The target is tRNA 2-thiouridine synthesizing protein E from Desulfobulbaceae.

Target sequence: MATIEHNGKSYEVDEDGFLLNGSESWDDNWVSYVKGVEGIGDLTEEHKKVIDALQEYYKKNGIAPMVRILSKTTGFPLKRIYELFPSGPGKGACKMAGLPKPTGCV

Starting minibinder: QNYSEKYLDRLAKRLVKKMAEFSINMVRDLAEMTNLGYQYDFAVNILEMFEVDITDEDDIKFLAIQLKKHAKKYLAQ

This is the structural model for those sequences.
């Protein structure tokens, strides 16, 4: 467990930088932090759509969606997801969405 | 099964090289997968991305295994 600070707010993260209390602490400031560390430029409505889809699926199912489900839900092919989140749907998009690190169960 | 294992192995090697030209992180994600269902799901998306017309479930399962194998080899060089 580690702590990071961004714009005066502290967040508890795991050893890979994933938010530990996402249901409680996730906010626009967290999104801004991940945008910076991932080197993502302007956040667009497409980015928001991916984040919303991840959060909704996780809330319902307790796990992150597989890439095919994410792609169908957003309408974005795999290539586009990697363009939006260069670190990929797991290390990039799930992290920004405030979900725990995806595990081998997915 | 519609394709030989040799063909699918060579295809997997070629696809990993194409993935690496697009995004090294895609290759890294593939190499790190430990769940066969997720590997299968990723393989289906890779086939769609590169417009490869393989639909047989057994062929896709074998390809998914070869994709991870070649991703790991690619990163080790």
């Amino acid at each position: 467990m580690a702590t990071i600070e961004h714009n005066g707010k502290s967040y508890e993260v795991d050893e890979d930088g994933f938010l530990l209390n996402g249901s409680e602490s996730w906010d626009d400031n967290w999104v801004s932090y991940v945008k910076g560390v991932e080197g993502i430029g302007d956040l667009t409505e497409e980015h928001k759509k991916v984040i919303d889809a991840l959060q909704e699926y996780y809330k319902k199912n307790g796990i992150a969606p597989m890439v095919r489900i994410l792609s169908k839900t957003t309408g974005f092919p795999l290539k586009r997801i990697y363009e939006l989140f260069p670190s990929g749907p797991g290390k990039g998009a799930c992290k920004m969405a405030g979900l725990p690190k995806p595990t081998g169960c997915v | 099964q519609n394709y030989s294992e040799k063909y699918l192995d060579r295809l997997a090697k070629r696809l990993v090289k194409k993935m690496a030209e697009f995004s090294i992180n895609m290759v890294r994600d593939l190499a790190e997968m430990t769940n066969l269902g997720y590997q299968y799901d990723f393989a289906v998306n890779i086939l769609e991305m590169f417009e490869v017309d393989i639909t047989d479930e057994d062929d896709i399962k074998f390809l998914a295994i070869q994709l991870k194998k070649h991703a790991k080899k690619y990163l080790a060089q």

Every verdict on binding here, like every structure, comes from computation rather than measurement.

## Variant 1: F22->Y, M26->F

The starting binder is the first template. Its F22 rests against target K79, Y82 and E83, and its M26 against target L78 and Y82. Making F22->Y and M26->F together is predicted to be strongly unfavorable for binding. No reliable complex emerges, so crowding around target Y82 is only a guess.

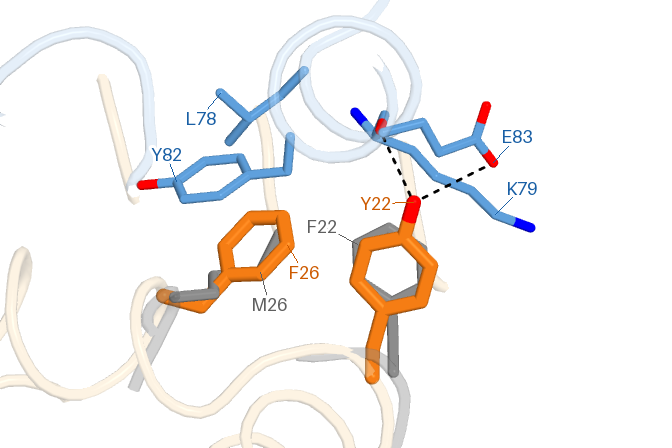
Binder edits F22->Y and M26->F, with old side chains in gray, new ones in orange, and target L78, K79, Y82 and E83 in blue. In every panel, a dashed line is a polar contact in that particular model; the text follows the consensus of the predictions, so the two can differ.

## Variant 2: D29->N, T34->H, D41->F

Binder D29 hydrogen-bonds to target Y82 and forms a salt bridge with K91, while loop residue T34 grazes target G104. Binder D41 packs against target M66 and R68, hydrogen-bonds to the V67 and R68 backbone, and pairs with R68's charge. These edits within the binding region heavily disfavor predicted binding. The binder cannot be placed with confidence, plausibly because both acids facing the target's basic residues are gone.

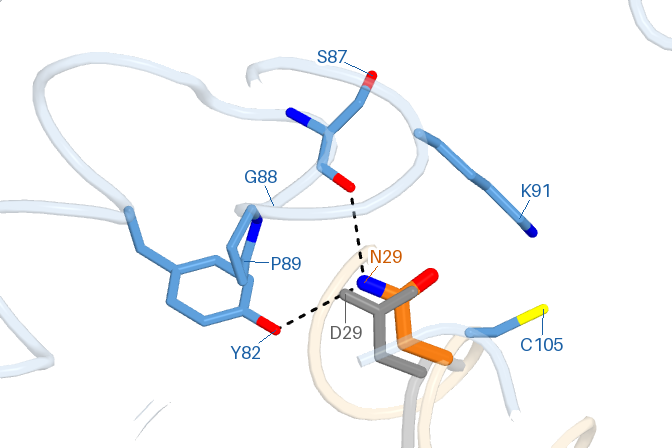
Binder edit D29->N, near target Y82, G88 and K91.

## Variant 3: S23->Y, M26->R, N45->Q

Binder S23, in a loop, brushes target Y82 and P86. Binder M26 covers target L78 and Y82, and binder N45 also meets L78. In this model, the edits appear to leave the binder far worse at binding. There is no dependable structure to inspect, but a charged arginine probably suits that hydrophobic surface poorly.

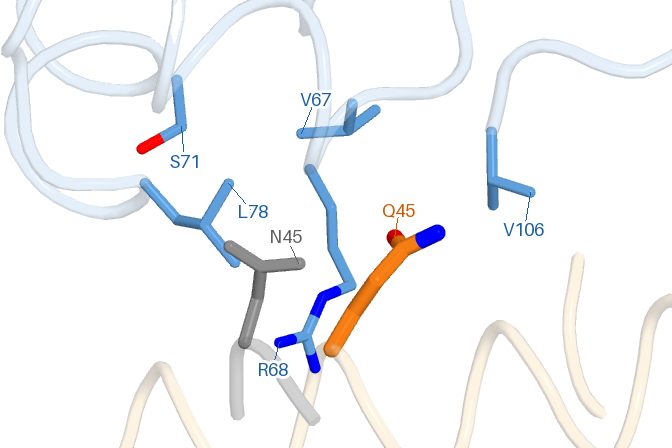
Binder edit N45->Q, near target V67, R68 and L78.

## Variant 4: G37->W, F42->V

On binder helix 3, G37 skims target M66, and F42 lies against target V67, L78 and Y82. Predicted affinity after these edits stands far below that of the template. Binder W37 hardly engages M66, and V42 only grazes V67. New packing by binder N35 on target G104 and binder M49 on target L78 does not compensate. Valine may be too short to reach L78, though the tryptophan could share the blame.

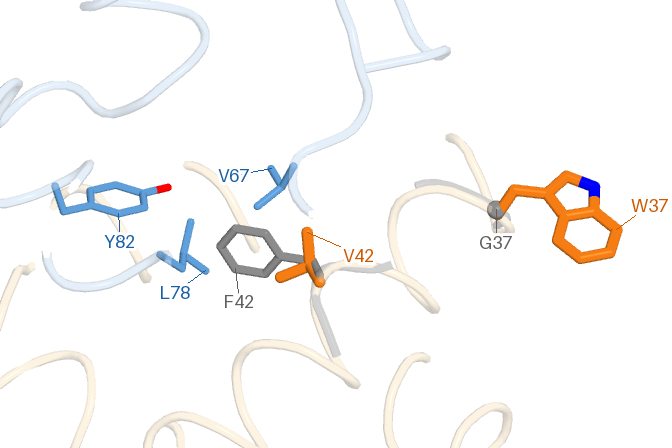
Binder edits F42->V and G37->W, with target V67, L78 and Y82.

## Variant 5: Y38->Q, F42->M

Binder Y38 leans on target M66 and V106, a helical turn from where F42 meets target V67, L78 and Y82. Under Y38->Q and F42->M, modelled binding is better, and this becomes the template. Q38 packs against target C105 and hydrogen-bonds to the C105 and V106 backbone, while M42 keeps the L78 contact. An amide satisfying the loop's backbone is a likely benefit, but neither edit is tested alone.

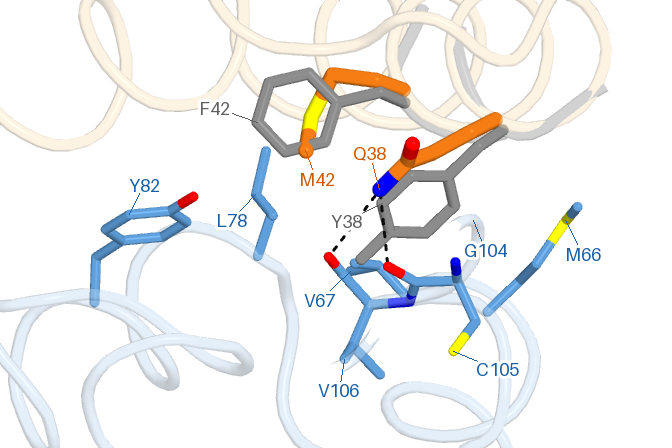
Binder edits Y38->Q and F42->M, with target M66, L78, C105 and V106.

## Variant 6: M26->L, I46->T

Binder M26 spans target L78 and Y82, and binder I46 just reaches L78. With these edits, the binder is expected to bind much less tightly. L26 retains only Y82, and T46 has no lasting contact, although binder M49 picks up L78. Shorter side chains, one now polar, probably loosen the hydrophobic fit.

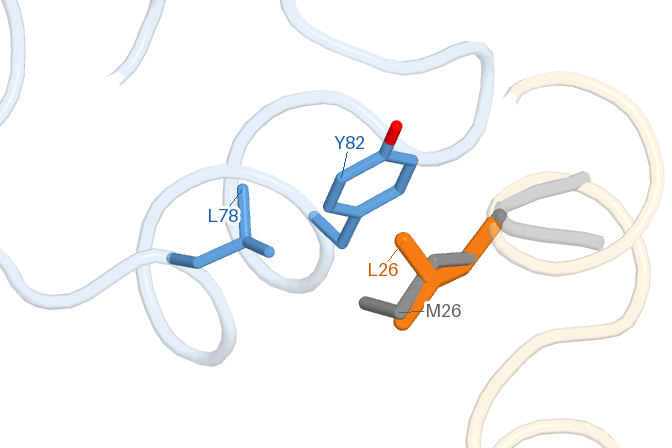
Binder edit M26->L, beside target L78 and Y82.

## Variant 7: E32->Y, I46->M

E32, on binder helix 2, forms a salt bridge with target K91, and binder I46 sits at the edge of target L78. This pair of edits is computed to be very unfavorable for binding. Neither new residue holds a steady contact. Binder D29 also loses its bridge to K91, and binder D41 loses its packing on target M66 and its bond to the V67 backbone. Losing the charge pairing at K91 may unsettle the wider interface.

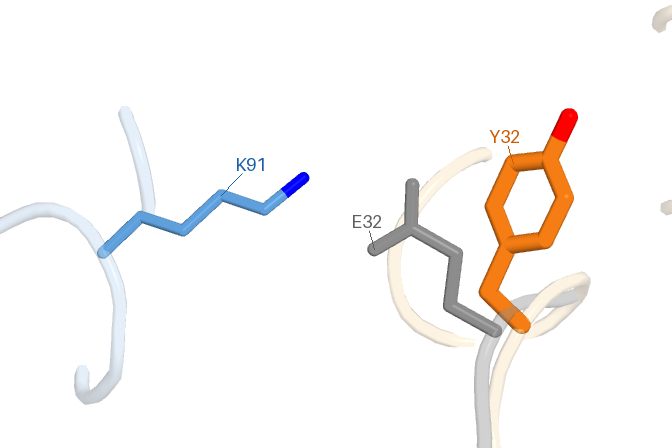
Binder edit E32->Y, with target K91.

## Variant 8: N25->R, E32->D, D41->N

Binder N25 hydrogen-bonds to the target's P86 backbone and lies against P86 and S87. Binder E32 pairs with target K91, and binder D41 holds the target's M66 to R68 stretch. These edits within the binding region sharply disfavor modelled binding. No trustworthy pose results. Even conservative changes could matter, since one shortens an acid's reach and another removes a charge, but the bulky arginine is also suspect.

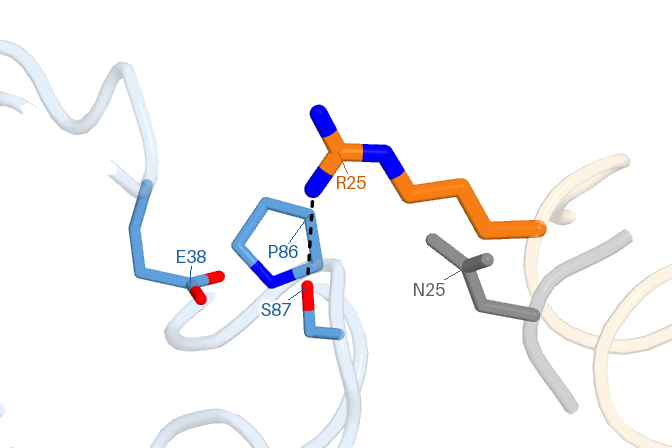
Binder edit N25->R, with target E38, P86 and S87.

## Variant 9: G37->E

Binder G37, lacking a side chain, makes only glancing contact with target M66. In this model, G37->E appears to leave the binder better at binding, and the edit joins the template. E37 now packs against M66, and binder Q38 gains contact with target G104. No salt bridge appears, so the gain probably comes from the side chain's methylenes, or from a steadier helix once glycine is replaced.

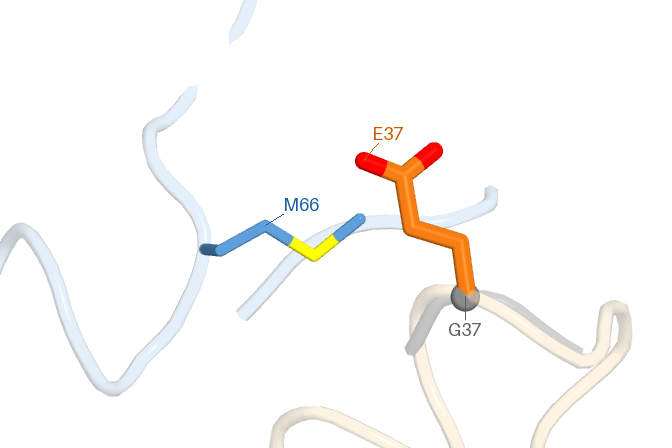
Binder edit G37->E, beside target M66.

## Variant 10: N35->S

N35, in the loop between binder helices 2 and 3, lightly touches target G104. Predicted affinity after N35->S stands about level with that of the template, which stays unchanged. Serine makes the same faint contact, suggesting that little depends on this amide.

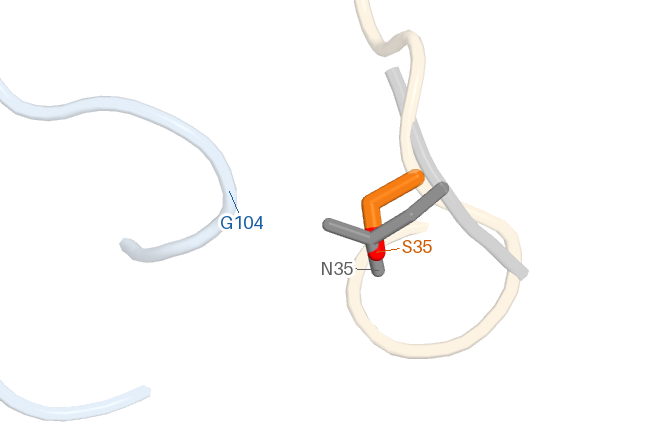
Binder edit N35->S, beside target G104.

## Variant 11: L30->F, N35->S, N45->A

Binder L30 has no regular target contact, N35 grazes target G104, and N45 sits against target R68 and L78. Under these edits, computed binding is better, and all three enter the template. A45 keeps both neighbors, and binder M42 gains target V67. F30 still has no steady partner, and S35 stays marginal.

Since N35->S alone is neutral, the other edits are likelier contributors. Alanine favors helix and may allow a closer fit, while phenylalanine could act through the binder's own fold.

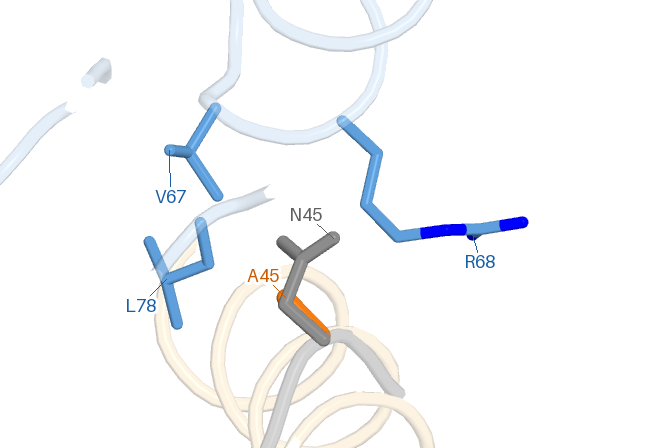
Binder edit N45->A, with target V67, R68 and L78.

## Variant 12: D29->E

Binder D29 links the target's Y82 and K91, and the edit lengthens it by a methylene. With D29->E, the binder is expected to bind less tightly. E29 keeps the Y82 hydrogen bond, packs against target G88 and bonds to the G90 and K91 backbone, but the salt bridge is gone. Binder M42 gains Y82, while binder Q38 loses its hold on target G104 and C105. The longer acid seems to shift the binder, trading useful contacts for poorer ones.

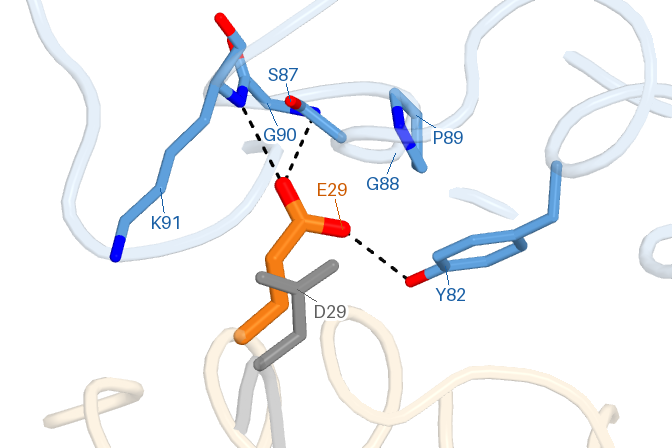
Binder edit D29->E, with target Y82, G88, G90 and K91.

## Variant 13: M33->F, D41->W

Binder loop residue M33 brushes target V106, and binder D41 grips target M66 to R68 through packing, backbone hydrogen bonds and a salt bridge. The edits are predicted to be highly unfavorable for binding. F33 settles onto V106, but W41 keeps only packing against R68. Binder V44 and A45 lose contact with R68, and binder Q38 with target G104. The indole cannot replace the carboxylate's bonds and probably displaces its neighbors.

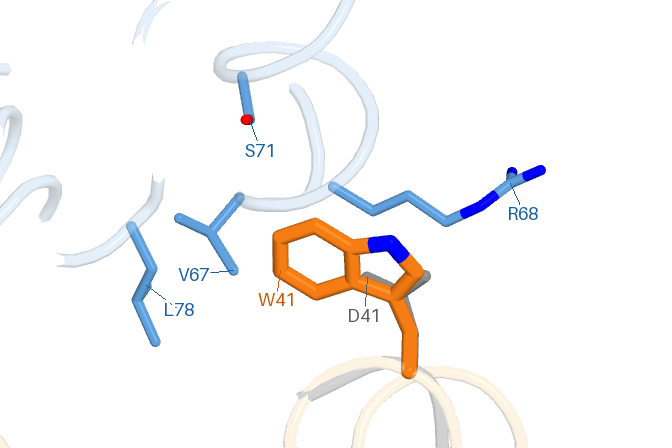
Binder edit D41->W, with the old binder laid onto the new pose near target V67, R68, S71 and L78.

## Variant 14: S35->L, D41->L

Binder S35 skims target G104, while binder D41 bonds to target V67 and R68. These edits within the binding region strongly disfavor predicted binding. L35 packs against G104 and L41 against target M66 and R68, but the polar bonds vanish and binder A45 loses R68. Leucine resembles aspartate in shape, which suggests that the carboxylate itself matters.

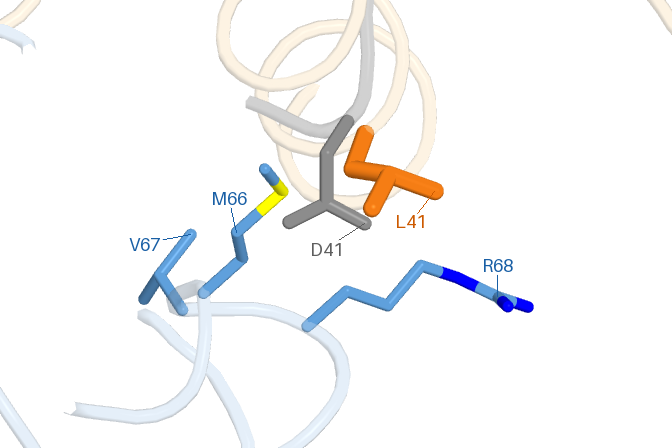
Binder edit D41->L, with target M66, V67 and R68.

## Variant 15: D29->S, E37->K, D41->A

Binder D29 engages target Y82 and K91, E37 rests on target M66, and D41 holds target M66 to R68. In this model, the edits appear to leave the binder much worse at binding. No convincing complex forms. Removing the acids that face both K91 and R68 is the likeliest cause.

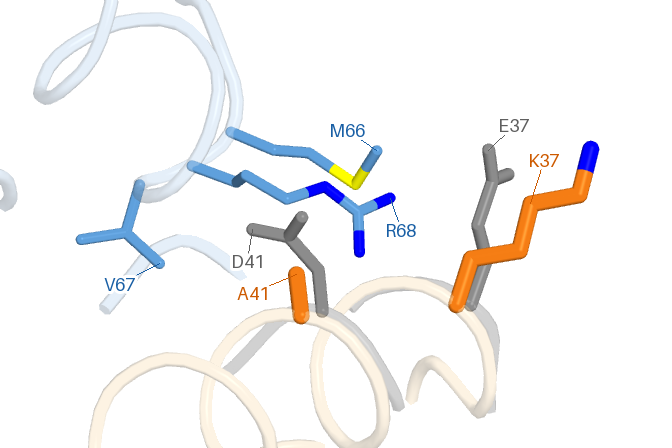
Binder edits D41->A and E37->K, with target M66, V67 and R68.

## Variant 16: M26->I, D41->L, M42->L

Binder M26 and M42 together cover target V67, L78 and Y82, next to binder D41's bonds to target V67 and R68. Modelled affinity after these edits stands far below that of the template. The binder's placement is uncertain. Losing D41 may be enough, so this says little about either branched replacement for methionine.

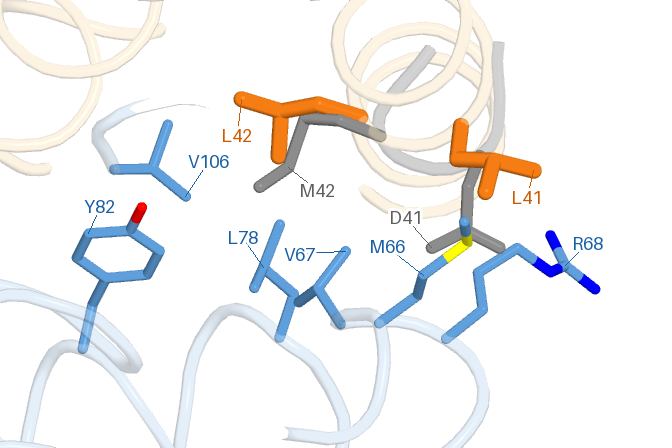
Binder edits D41->L and M42->L, with target V67, R68, L78 and Y82.

## Variant 17: N25->W, E37->Y, V44->W

Binder N25 bonds to the target's P86 backbone and touches S87, while binder E37 and V44 rest on target M66 and R68, respectively. Under these edits, predicted binding is far worse. W25 lies across target P86, S87 and K91 without the hydrogen bond, Y37 scarcely meets M66, and W44 stays on R68. Binder A45 loses R68, while binder M42 gains target Y82. Aromatic bulk apparently fails to make up for the lost bond and fit.

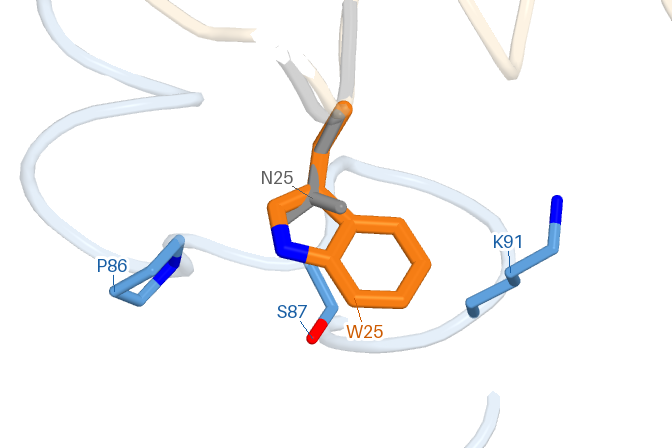
Binder edit N25->W, with target P86, S87 and K91.

## Variant 18: S23->N, E37->K, D58->E

Binder S23 grazes target Y82 and P86, E37 lies on target M66, and D58, on helix 4, has no stable target contact. With these edits, the binder is expected to bind about as tightly, and the template is kept. N23 adds a hydrogen bond to the P86 backbone with no evident net benefit, and E58 remains uninvolved. K37 still packs against M66, suggesting that a flexible side chain matters more here than its charge.

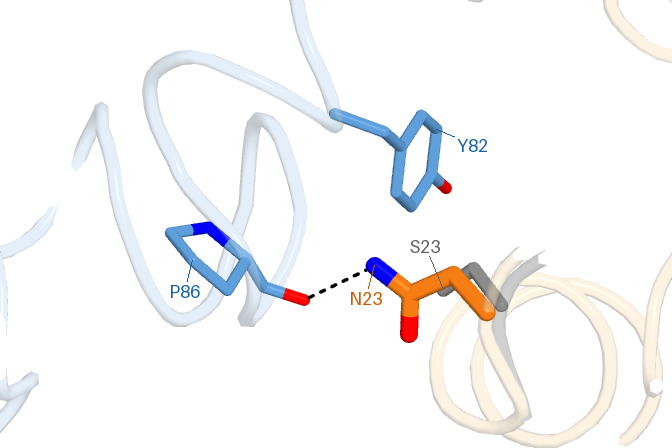
Binder edit S23->N, with target Y82 and P86.

## What the predictions favor

The best design is variant 11, which carries L30->F, N35->S, G37->E, Y38->Q, F42->M and N45->A. Its interface is confidently modelled, and its predicted binding is far better than that of the start.

Final sequence: QNYSEKYLDRLAKRLVKKMAEFSINMVRDFAEMTSLEQQYDMAVAILEMFEVDITDEDDIKFLAIQLKKHAKKYLAQ

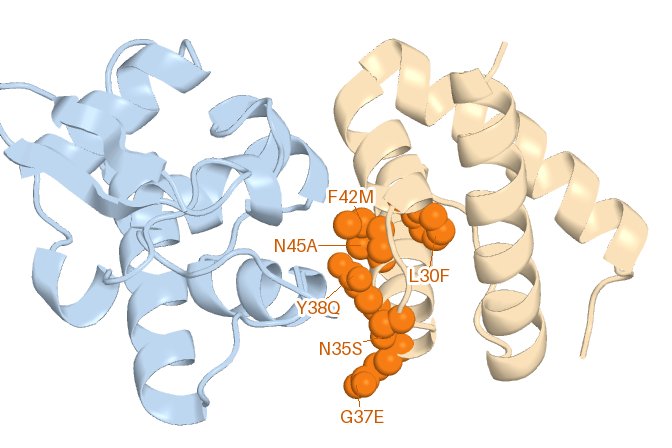
The final complex, with the target in pale blue, the binder in pale orange, and side chains that differ from the start as orange spheres.

The predictions favor a hydrophobic center flanked by precisely placed acids. Binder F22, M26, M42, A45 and M49 cover the target surface around V67, L78, K79 and Y82, where flexible methionines seem well suited. On one side, binder D41 holds target R68 and the adjoining backbone. On the other, binder D29 and E32 pair with target K91, with aspartate preferred to glutamate at 29.

Amides at binder positions 25 and 38 suit the target's loop backbone at P86 and C105. Binder position 37 favors a flexible side chain against target M66, apparently of either charge, while position 35 accepts asparagine or serine.

The predictions argue against removing the acids at binder positions 29, 32 and 41, replacing M26, or adding large aromatics to the contact face. Every variant that does so fares far worse, although each carries several edits, so the evidence lies in the repeated pattern.